A helical minibinder for a Nocardioides monosaccharide-transporting ATPase

A tyrosine on a strand, offering both an aromatic face and a hydroxyl group, marks this site on the monosaccharide-transporting ATPase from Nocardioides. The site also takes in further strands, loops and a hydrophobic stretch of helix. All structures and binding outcomes described here are computed predictions rather than measurements.

Target sequence: MTARDPPVAHRMTGLFARLIGRGRPDAETVAAQVAAAIARVPGVVDEQVGYNHLQYSAGALSGVVDLDAAVTFDDVLRAAHAALVEQLGDDADRVVVYLSGRTADGHAVEPDAFGLPQRPTGTDLRRRYA

Starting minibinder, 80 residues: MSFGEEVRAIVRRLLREGGASERQRREAEEQWEEFKKNTEKAERELREHFSREEAEELFAEYQEEAKRGFLQQIYLIYLQ

The predicted pose of the binder on its target:
Amino acid sequence: MTARDPPVAHRMTGLFARLIGRGRPDAETVAAQVAAAIARVPGVVDEQVGYNHLQYSAGALSGVVDLDAAVTFDDVLRAAHAALVEQLGDDADRVVVYLSGRTADGHAVEPDAFGLPQRPTGTDLRRRYA
Amino acid sequence: MSFGEEVRAIVRRLLREGGASERQRREAEEQWEEFKKNTEKAERELREHFSREEAEELFAEYQEEAKRGFLQQIYLIYLQ
């Protein structure tokens, strides 16, 4: 047993991961890594990001990103995709992305501004940004 | 009221009281349908792989995790 072995309840959560979404890191780790990647994009003012590992075949990434300019959201989507790939490997293709941007003047920026579906999958992001 | 119906009632209240747009409501409904589908699948998988008592315990843990993730996602959609 390593220092990372969890209590009994955490082992039971590991069984869920094995049955439902085998190989995925925990939801908090994925969300934190995506949030960090977004925060490093020049022009990002703030972000709130969540990852629901139990939705769809590889999870749903959701969030709102405050931006200095609408064009910054293209860089946000690129960074979010890269972080998903780093965390999830091939499973990143099957994540469904519910991200939106907000500019200071209150305008929403959606992925369809950049030729993507409004709720792109990781596959859609890979095709644009890989 | 079943667990699934309870979660859906919470979502409807949040969206109604928050002034959600038609898009936000449509997306919340889509997430609810996905949540329901995944919950049914998880219950089946657990019953197939574990004893009745073990499956009930694991399913209760699944439901708590699923509720937390689902409600967080609905909240984030609402912020958009």

That tyrosine, target Tyr98, initially meets Gln31 on the binder's second helix and Ile77 on its third. The second helix also runs along the target loop from Leu54 to Tyr56, and its Glu27 pairs with target Arg119. Binder Leu46 and Phe50 rest on the target helix bearing Leu15, Phe16 and Leu19. Each variant is made from, and compared with, the best design so far, called the incumbent.

A42Q is predicted to bind worse than the starting design. Ala42, on the binder's second helix, has no lasting target contact, whereas glutamine lies against target Leu19 and hydrogen bonds to its backbone. Binder Gln31, however, loses its backbone hydrogen bond to target Gln55. That loss, or placing an amide beside a hydrophobic patch, may outweigh the gains.

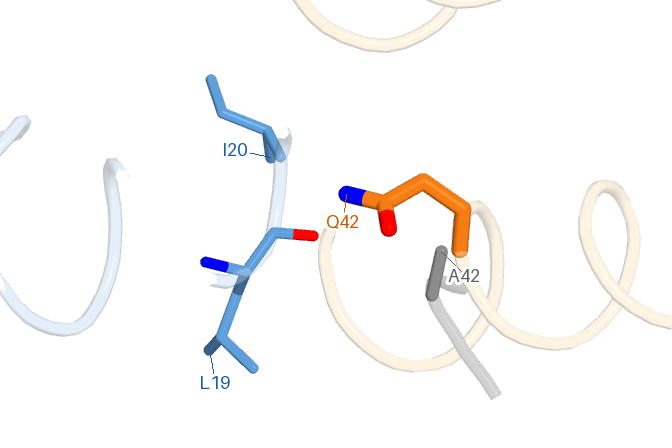
A42Q beside target Leu19 and Ile20, with the old side chain in gray, the new one in orange and target residues in blue. These views use one predicted model apiece and draw its polar contacts as dashes; the text counts only contacts that most of the models share.

E27D+A66W+Q72F+I77Y is expected to hurt binding badly, and the variant has no reliable placement on the target. The edits shorten the acid paired with target Arg119 and add aromatic rings to the binder's third helix, where it meets target Leu54, Gly50 and Tyr98. Crowding is plausible, although no single edit can be blamed.

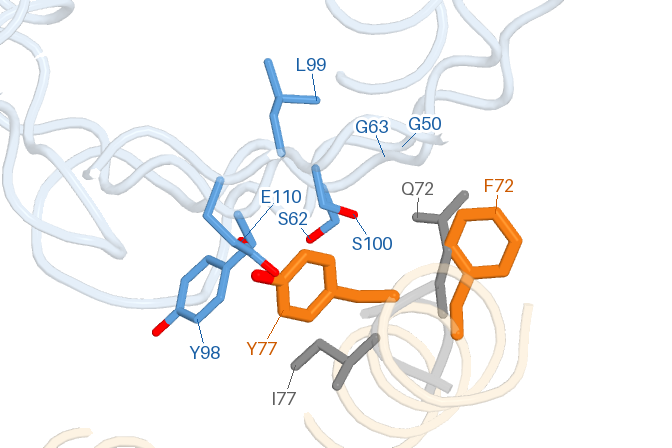
I77Y and Q72F with target Gly50, Ser62, Tyr98 and Ser100.

For Q31Y+E34Y+Y62I+A66M, predicted binding is far worse, with no trustworthy pose. In the incumbent, binder Gln31 hydrogen bonds to target Gln55, Tyr56 and Tyr98, while the other edited residues lie along the target's Leu54 to Tyr56 loop. Reshaping so much of this surface may spoil the fit.

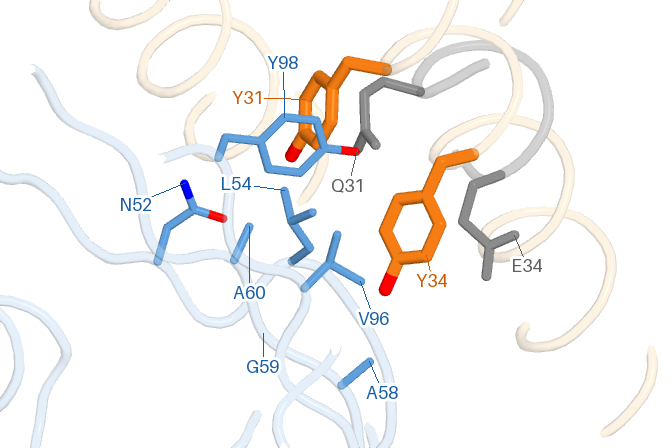
Q31Y and E34Y with target Asn52, Leu54, Val96 and Tyr98.

Y62F+Q73L is also predicted to bind far worse, leaving its contacts uncertain. Binder Tyr62 rests on target Leu54, and binder Gln73 grazes a largely polar group that includes target Asn52, Gln55 and Ser62. Both edits remove hydrogen-bonding groups from the third helix, suggesting that polarity matters at one or both positions.

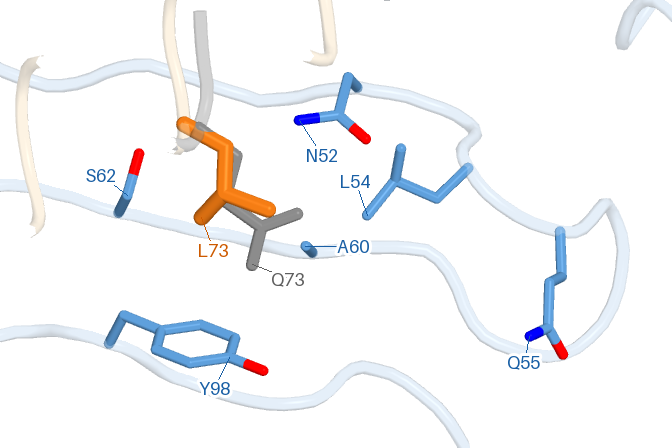
Q73L among target Asn52, Gln55, Ser62 and Tyr98.

The pair E61D+A66V is expected to hurt. On the binder's third helix, the shortened acid moves from target Met12 to Phe16, and valine presses on target Leu54, which alanine only brushes. Binder Glu65 meanwhile loses its packing against target His53 and Leu54, so the added contact may simply displace another.

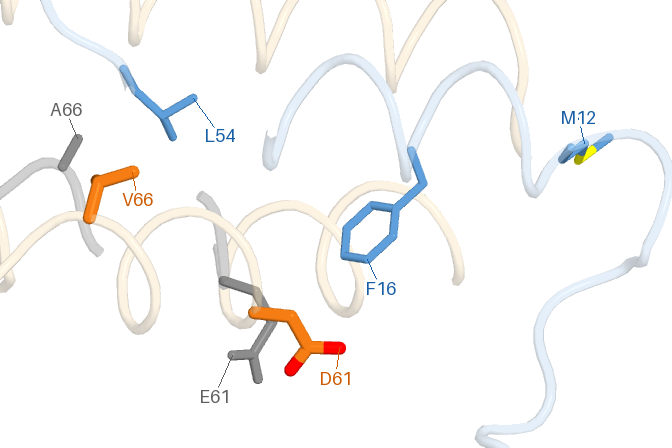
E61D and A66V with target Met12, Phe16 and Leu54.

With E27L+E61D, the design is predicted to bind worse. Leucine trades the salt bridge to target Arg119 for packing against that residue and Tyr98, and binder Glu30 takes over the pairing. The shorter binder Asp61 lets go of target Met12. Either change could account for the decline.

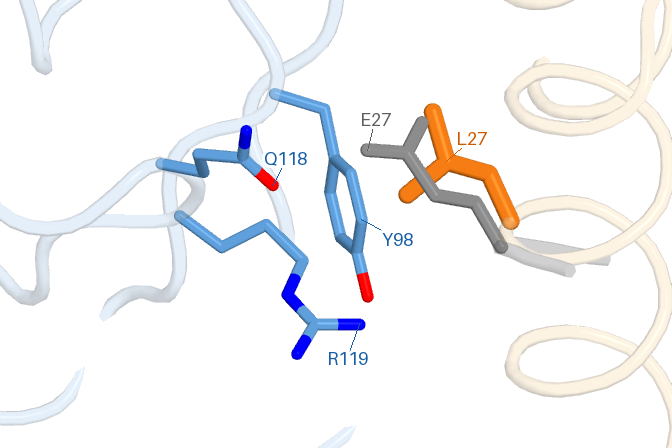
E27L with target Tyr98, Gln118 and Arg119.

F35Y+H49L+F70N+I77Y is expected to hurt greatly, and no dependable complex emerges. Binder Phe35, His49 and Phe70 have little or no target contact beforehand, whereas Ile77 sits against target Tyr98. The recurrence of I77Y casts suspicion on a large ring there without isolating it.

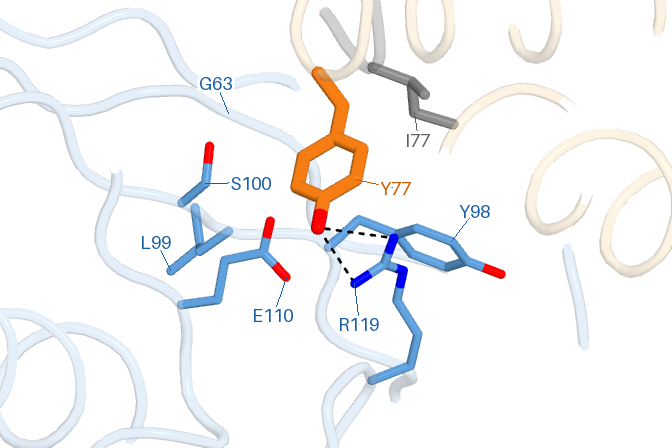
I77Y with target Gly63, Tyr98, Ser100 and Arg119.

E27Y+E34T+Q73L+Q80Y is predicted to bind much worse and cannot be positioned with confidence. The incumbent's terminal Gln80 hydrogen bonds to target Arg119 and to the backbone of target Gly63 and Tyr98. Tyrosine is unlikely to reproduce that amide's geometry, and E27Y removes a salt-bridging charge as well.

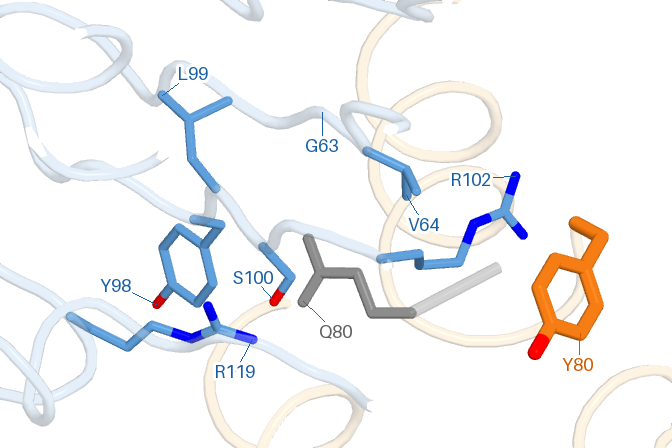
Q80Y, laid onto the earlier design's pose, with target Gly63, Val64, Tyr98 and Arg119.

The prediction for E27L+E65R is worse binding. Binder Leu27 again lies against target Tyr98 and Arg119 in place of the salt bridge. On the third helix, position 65 leaves target His53 and Leu54 for Ile20, bringing its new positive charge near target Arg22, where repulsion may add to the cost.

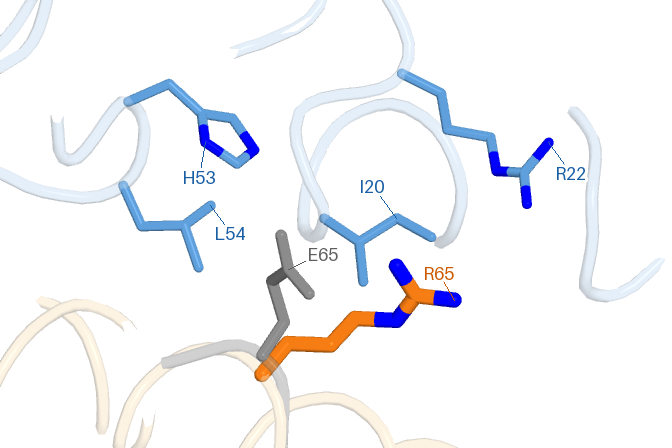
E65R with target Ile20, Arg22, His53 and Leu54.

E34R+F35K is expected to hurt severely, with no credible pose. Binder Glu34 lies against target Gln55 and Tyr56, and its neighbour Phe35 skims the same glutamine. Long cationic side chains may suit this loop poorly, or losing the phenylalanine may unsettle the binder's own packing.

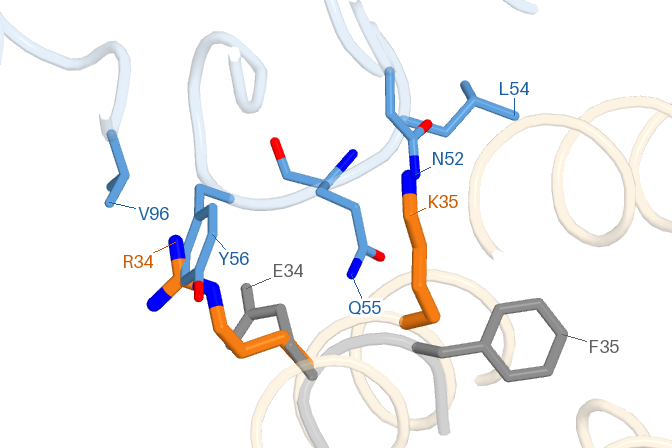
E34R and F35K, laid onto the earlier design's pose, with target Leu54, Gln55 and Tyr56.

E34D+Y78F is predicted to bind better and becomes the incumbent. Binder Asp34 keeps the packing against target Gln55 and Tyr56 and adds a hydrogen bond to the latter's backbone, although binder Gln31 gives up its bonds to target Tyr56 and Tyr98. Binder position 78 has no stable target contact in either form. The shorter acid's fit to the loop is therefore the likelier explanation, though the edits are not tested separately.

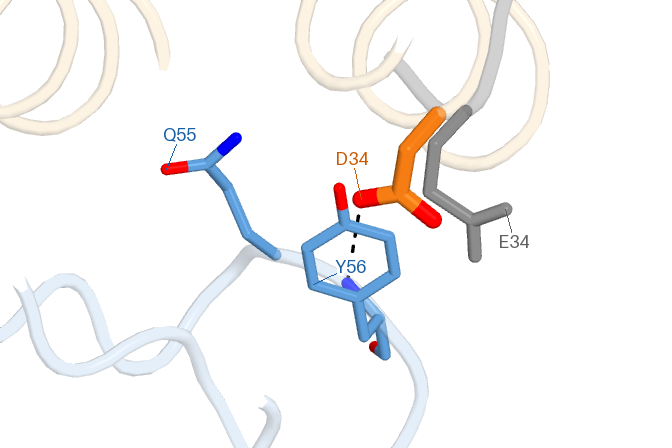
E34D beside target Gln55 and Tyr56.

Q31M+L58G is expected to help greatly, and both edits are carried forward. Methionine keeps the packing against target Tyr98 while dropping glutamine's hydrogen bond to target Gln55, and its flexible, nonpolar chain may suit the aromatic ring. On the third helix, glycine largely vacates the contact that the incumbent's Leu58 makes with target Phe16. Binder Leu46 and Phe50 now settle against that ring, perhaps because they have more room. Either region could supply the gain.

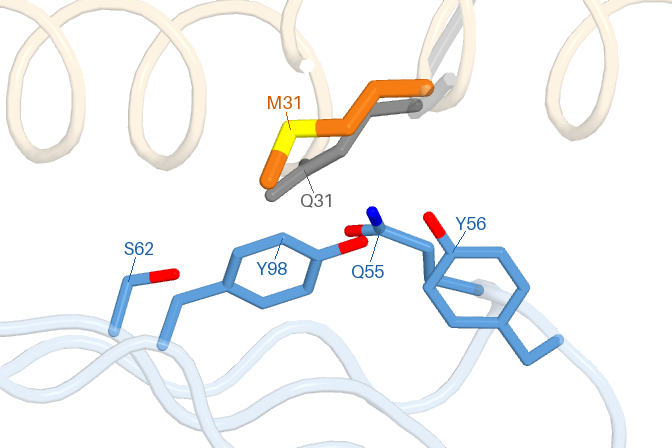
Q31M with target Gln55, Tyr56, Ser62 and Tyr98.

I77T alone is predicted to bind better, giving a new incumbent. Threonine still rests on target Tyr98, but the binder shifts. Its Met31 backbone and Asp34 gain hydrogen bonds to target Gln55, and its Glu65 bonds to target His53. Binder Arg23 loses a salt bridge to target Glu110 but also escapes the like charge of target Arg119. The smaller side chain may let the helices seat more favorably against the loop.

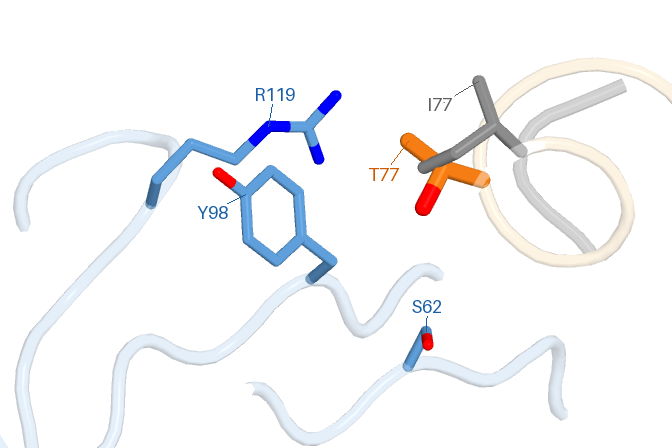
I77T with target Ser62, Tyr98 and Arg119.

F35D+A42F is expected to hurt. Binder position 42, which by now touches target Phe16, extends as phenylalanine to target Leu19 and Ile20, while binder position 35 remains at the fringe of target Gln55. These contacts do not explain the decline.

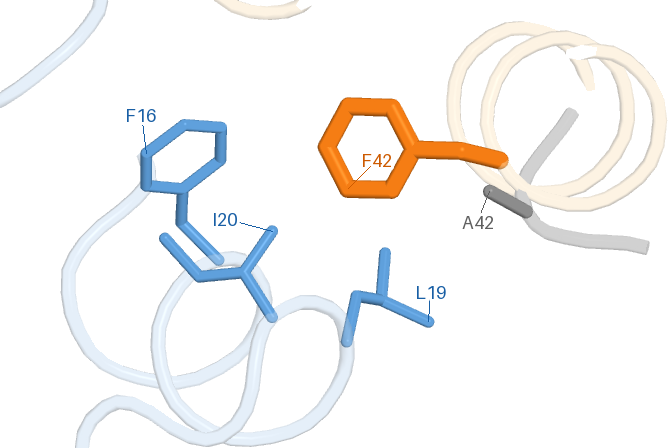
A42F with target Phe16, Leu19 and Ile20.

For E65R+A66P, the prediction is far worse binding. Arginine abandons glutamate's contacts with target His53 and Leu54 for a salt bridge with target Asp26. Proline sits more closely against target Leu54 than alanine does, but binder Tyr62 loses its hold there. Lacking a backbone amide hydrogen, proline may also distort the third helix.

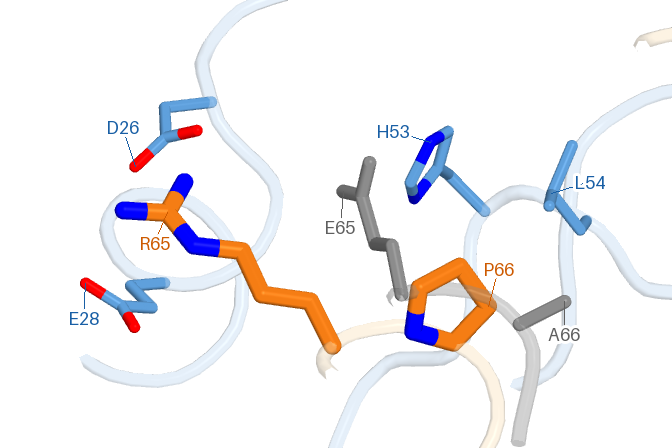
E65R and A66P with target Asp26, Glu28, His53 and Leu54.

E65F+F70P is likewise expected to hurt badly, and its placement is unresolved. The edits remove the acid bonded to target His53 and the ring now resting on target Gln55. A proline within the binder's third helix is again a plausible contributor.

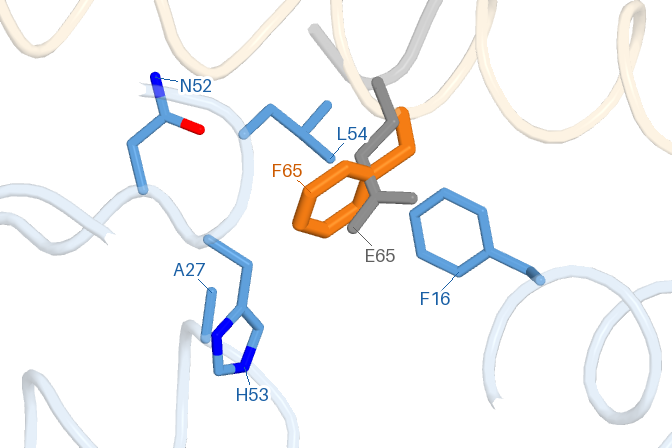
E65F with target Phe16, Asn52, His53 and Leu54.

D34Y+E57K+L76Y+T77K is predicted to bind far worse, yielding no convincing pose. It discards the aspartate bonded to the target loop and reverses a charge beside target Met12. It also enlarges binder Leu76, which fits against target Gln48, Val49 and Ser62, and puts lysine where threonine meets target Tyr98, near Arg119. Bulk and charge could both contribute.

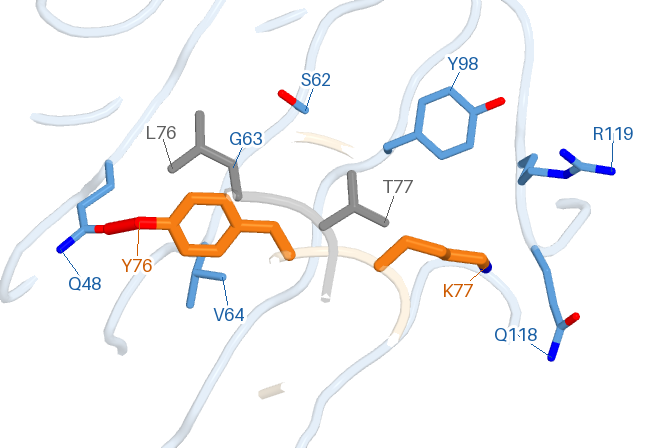
L76Y and T77K with target Gln48, Ser62, Tyr98 and Arg119.

G4T+E61I+Q63K+F70L is expected to help, and the variant replaces the incumbent. Binder position 61 exchanges a hydrogen bond to target Thr13 for packing against target Ile20, which binder Leu46 and Tyr62 now also reach. Binder Leu70 only brushes target Gln55, binder Glu65 loses its bond to target His53, and binder positions 4 and 63 stay off the interface. A fuller hydrophobic cluster is a reasonable explanation, though no edit is isolated.

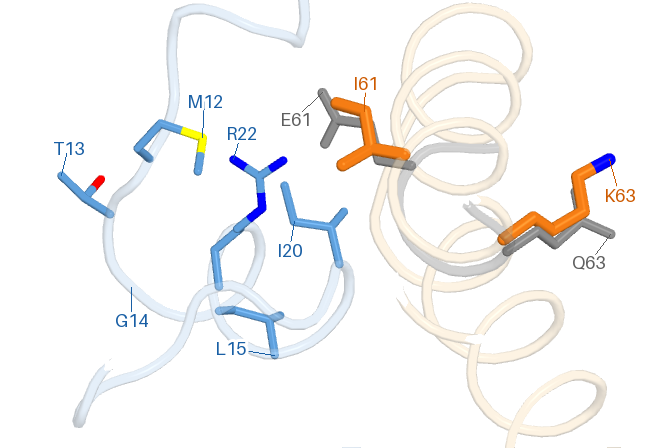
E61I and Q63K with target Met12, Thr13, Ile20 and Arg22.

This last variant is the best overall, with a confidently modelled interface and far better predicted binding than the start. It carries G4T+Q31M+E34D+L58G+E61I+Q63K+F70L+I77T+Y78F.

Final sequence: MSFTEEVRAIVRRLLREGGASERQRREAEEMWEDFKKNTEKAERELREHFSREEAEEGFAIYKEEAKRGLLQQIYLTFLQ

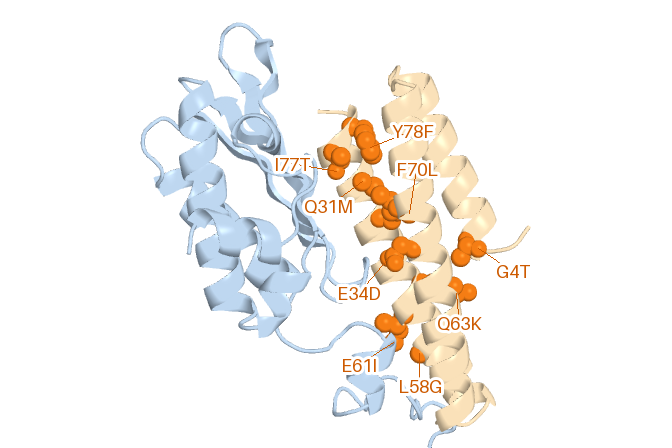
The whole final complex, with the target in pale blue, the binder in pale orange and side chains that differ from the start as orange spheres.

Against the target's strands, the predictions favor side chains of moderate size: binder Met31 and Thr77 on target Tyr98, with binder Leu76 and Gln80 alongside and binder Glu27 paired with target Arg119. Only the threonine's benefit is shown by a lone edit. Along the target's Asn52 to Tyr56 segment, they favor hydrogen-bonding groups, supplied by binder Asp34, Asn38 and Gln73. On the target helix, they favor a hydrophobic cover of binder Leu46, Phe50, Ile61 and Tyr62, with Gly58 leaving room and Glu65 offering an acid to target Arg22.

The predictions disfavor glutamine at binder position 42 and, on evidence from combined edits only, tyrosine or lysine at 77, bulky residues at 34, leucine at 73, aspartate at 61, arginine at 65 and proline within the third helix. Every variant replacing binder Glu27, Phe35 or Ala66 is also predicted to bind worse. Added contacts alone are a poor guide, and the favored designs match the size and polarity of each side chain to the patch it faces.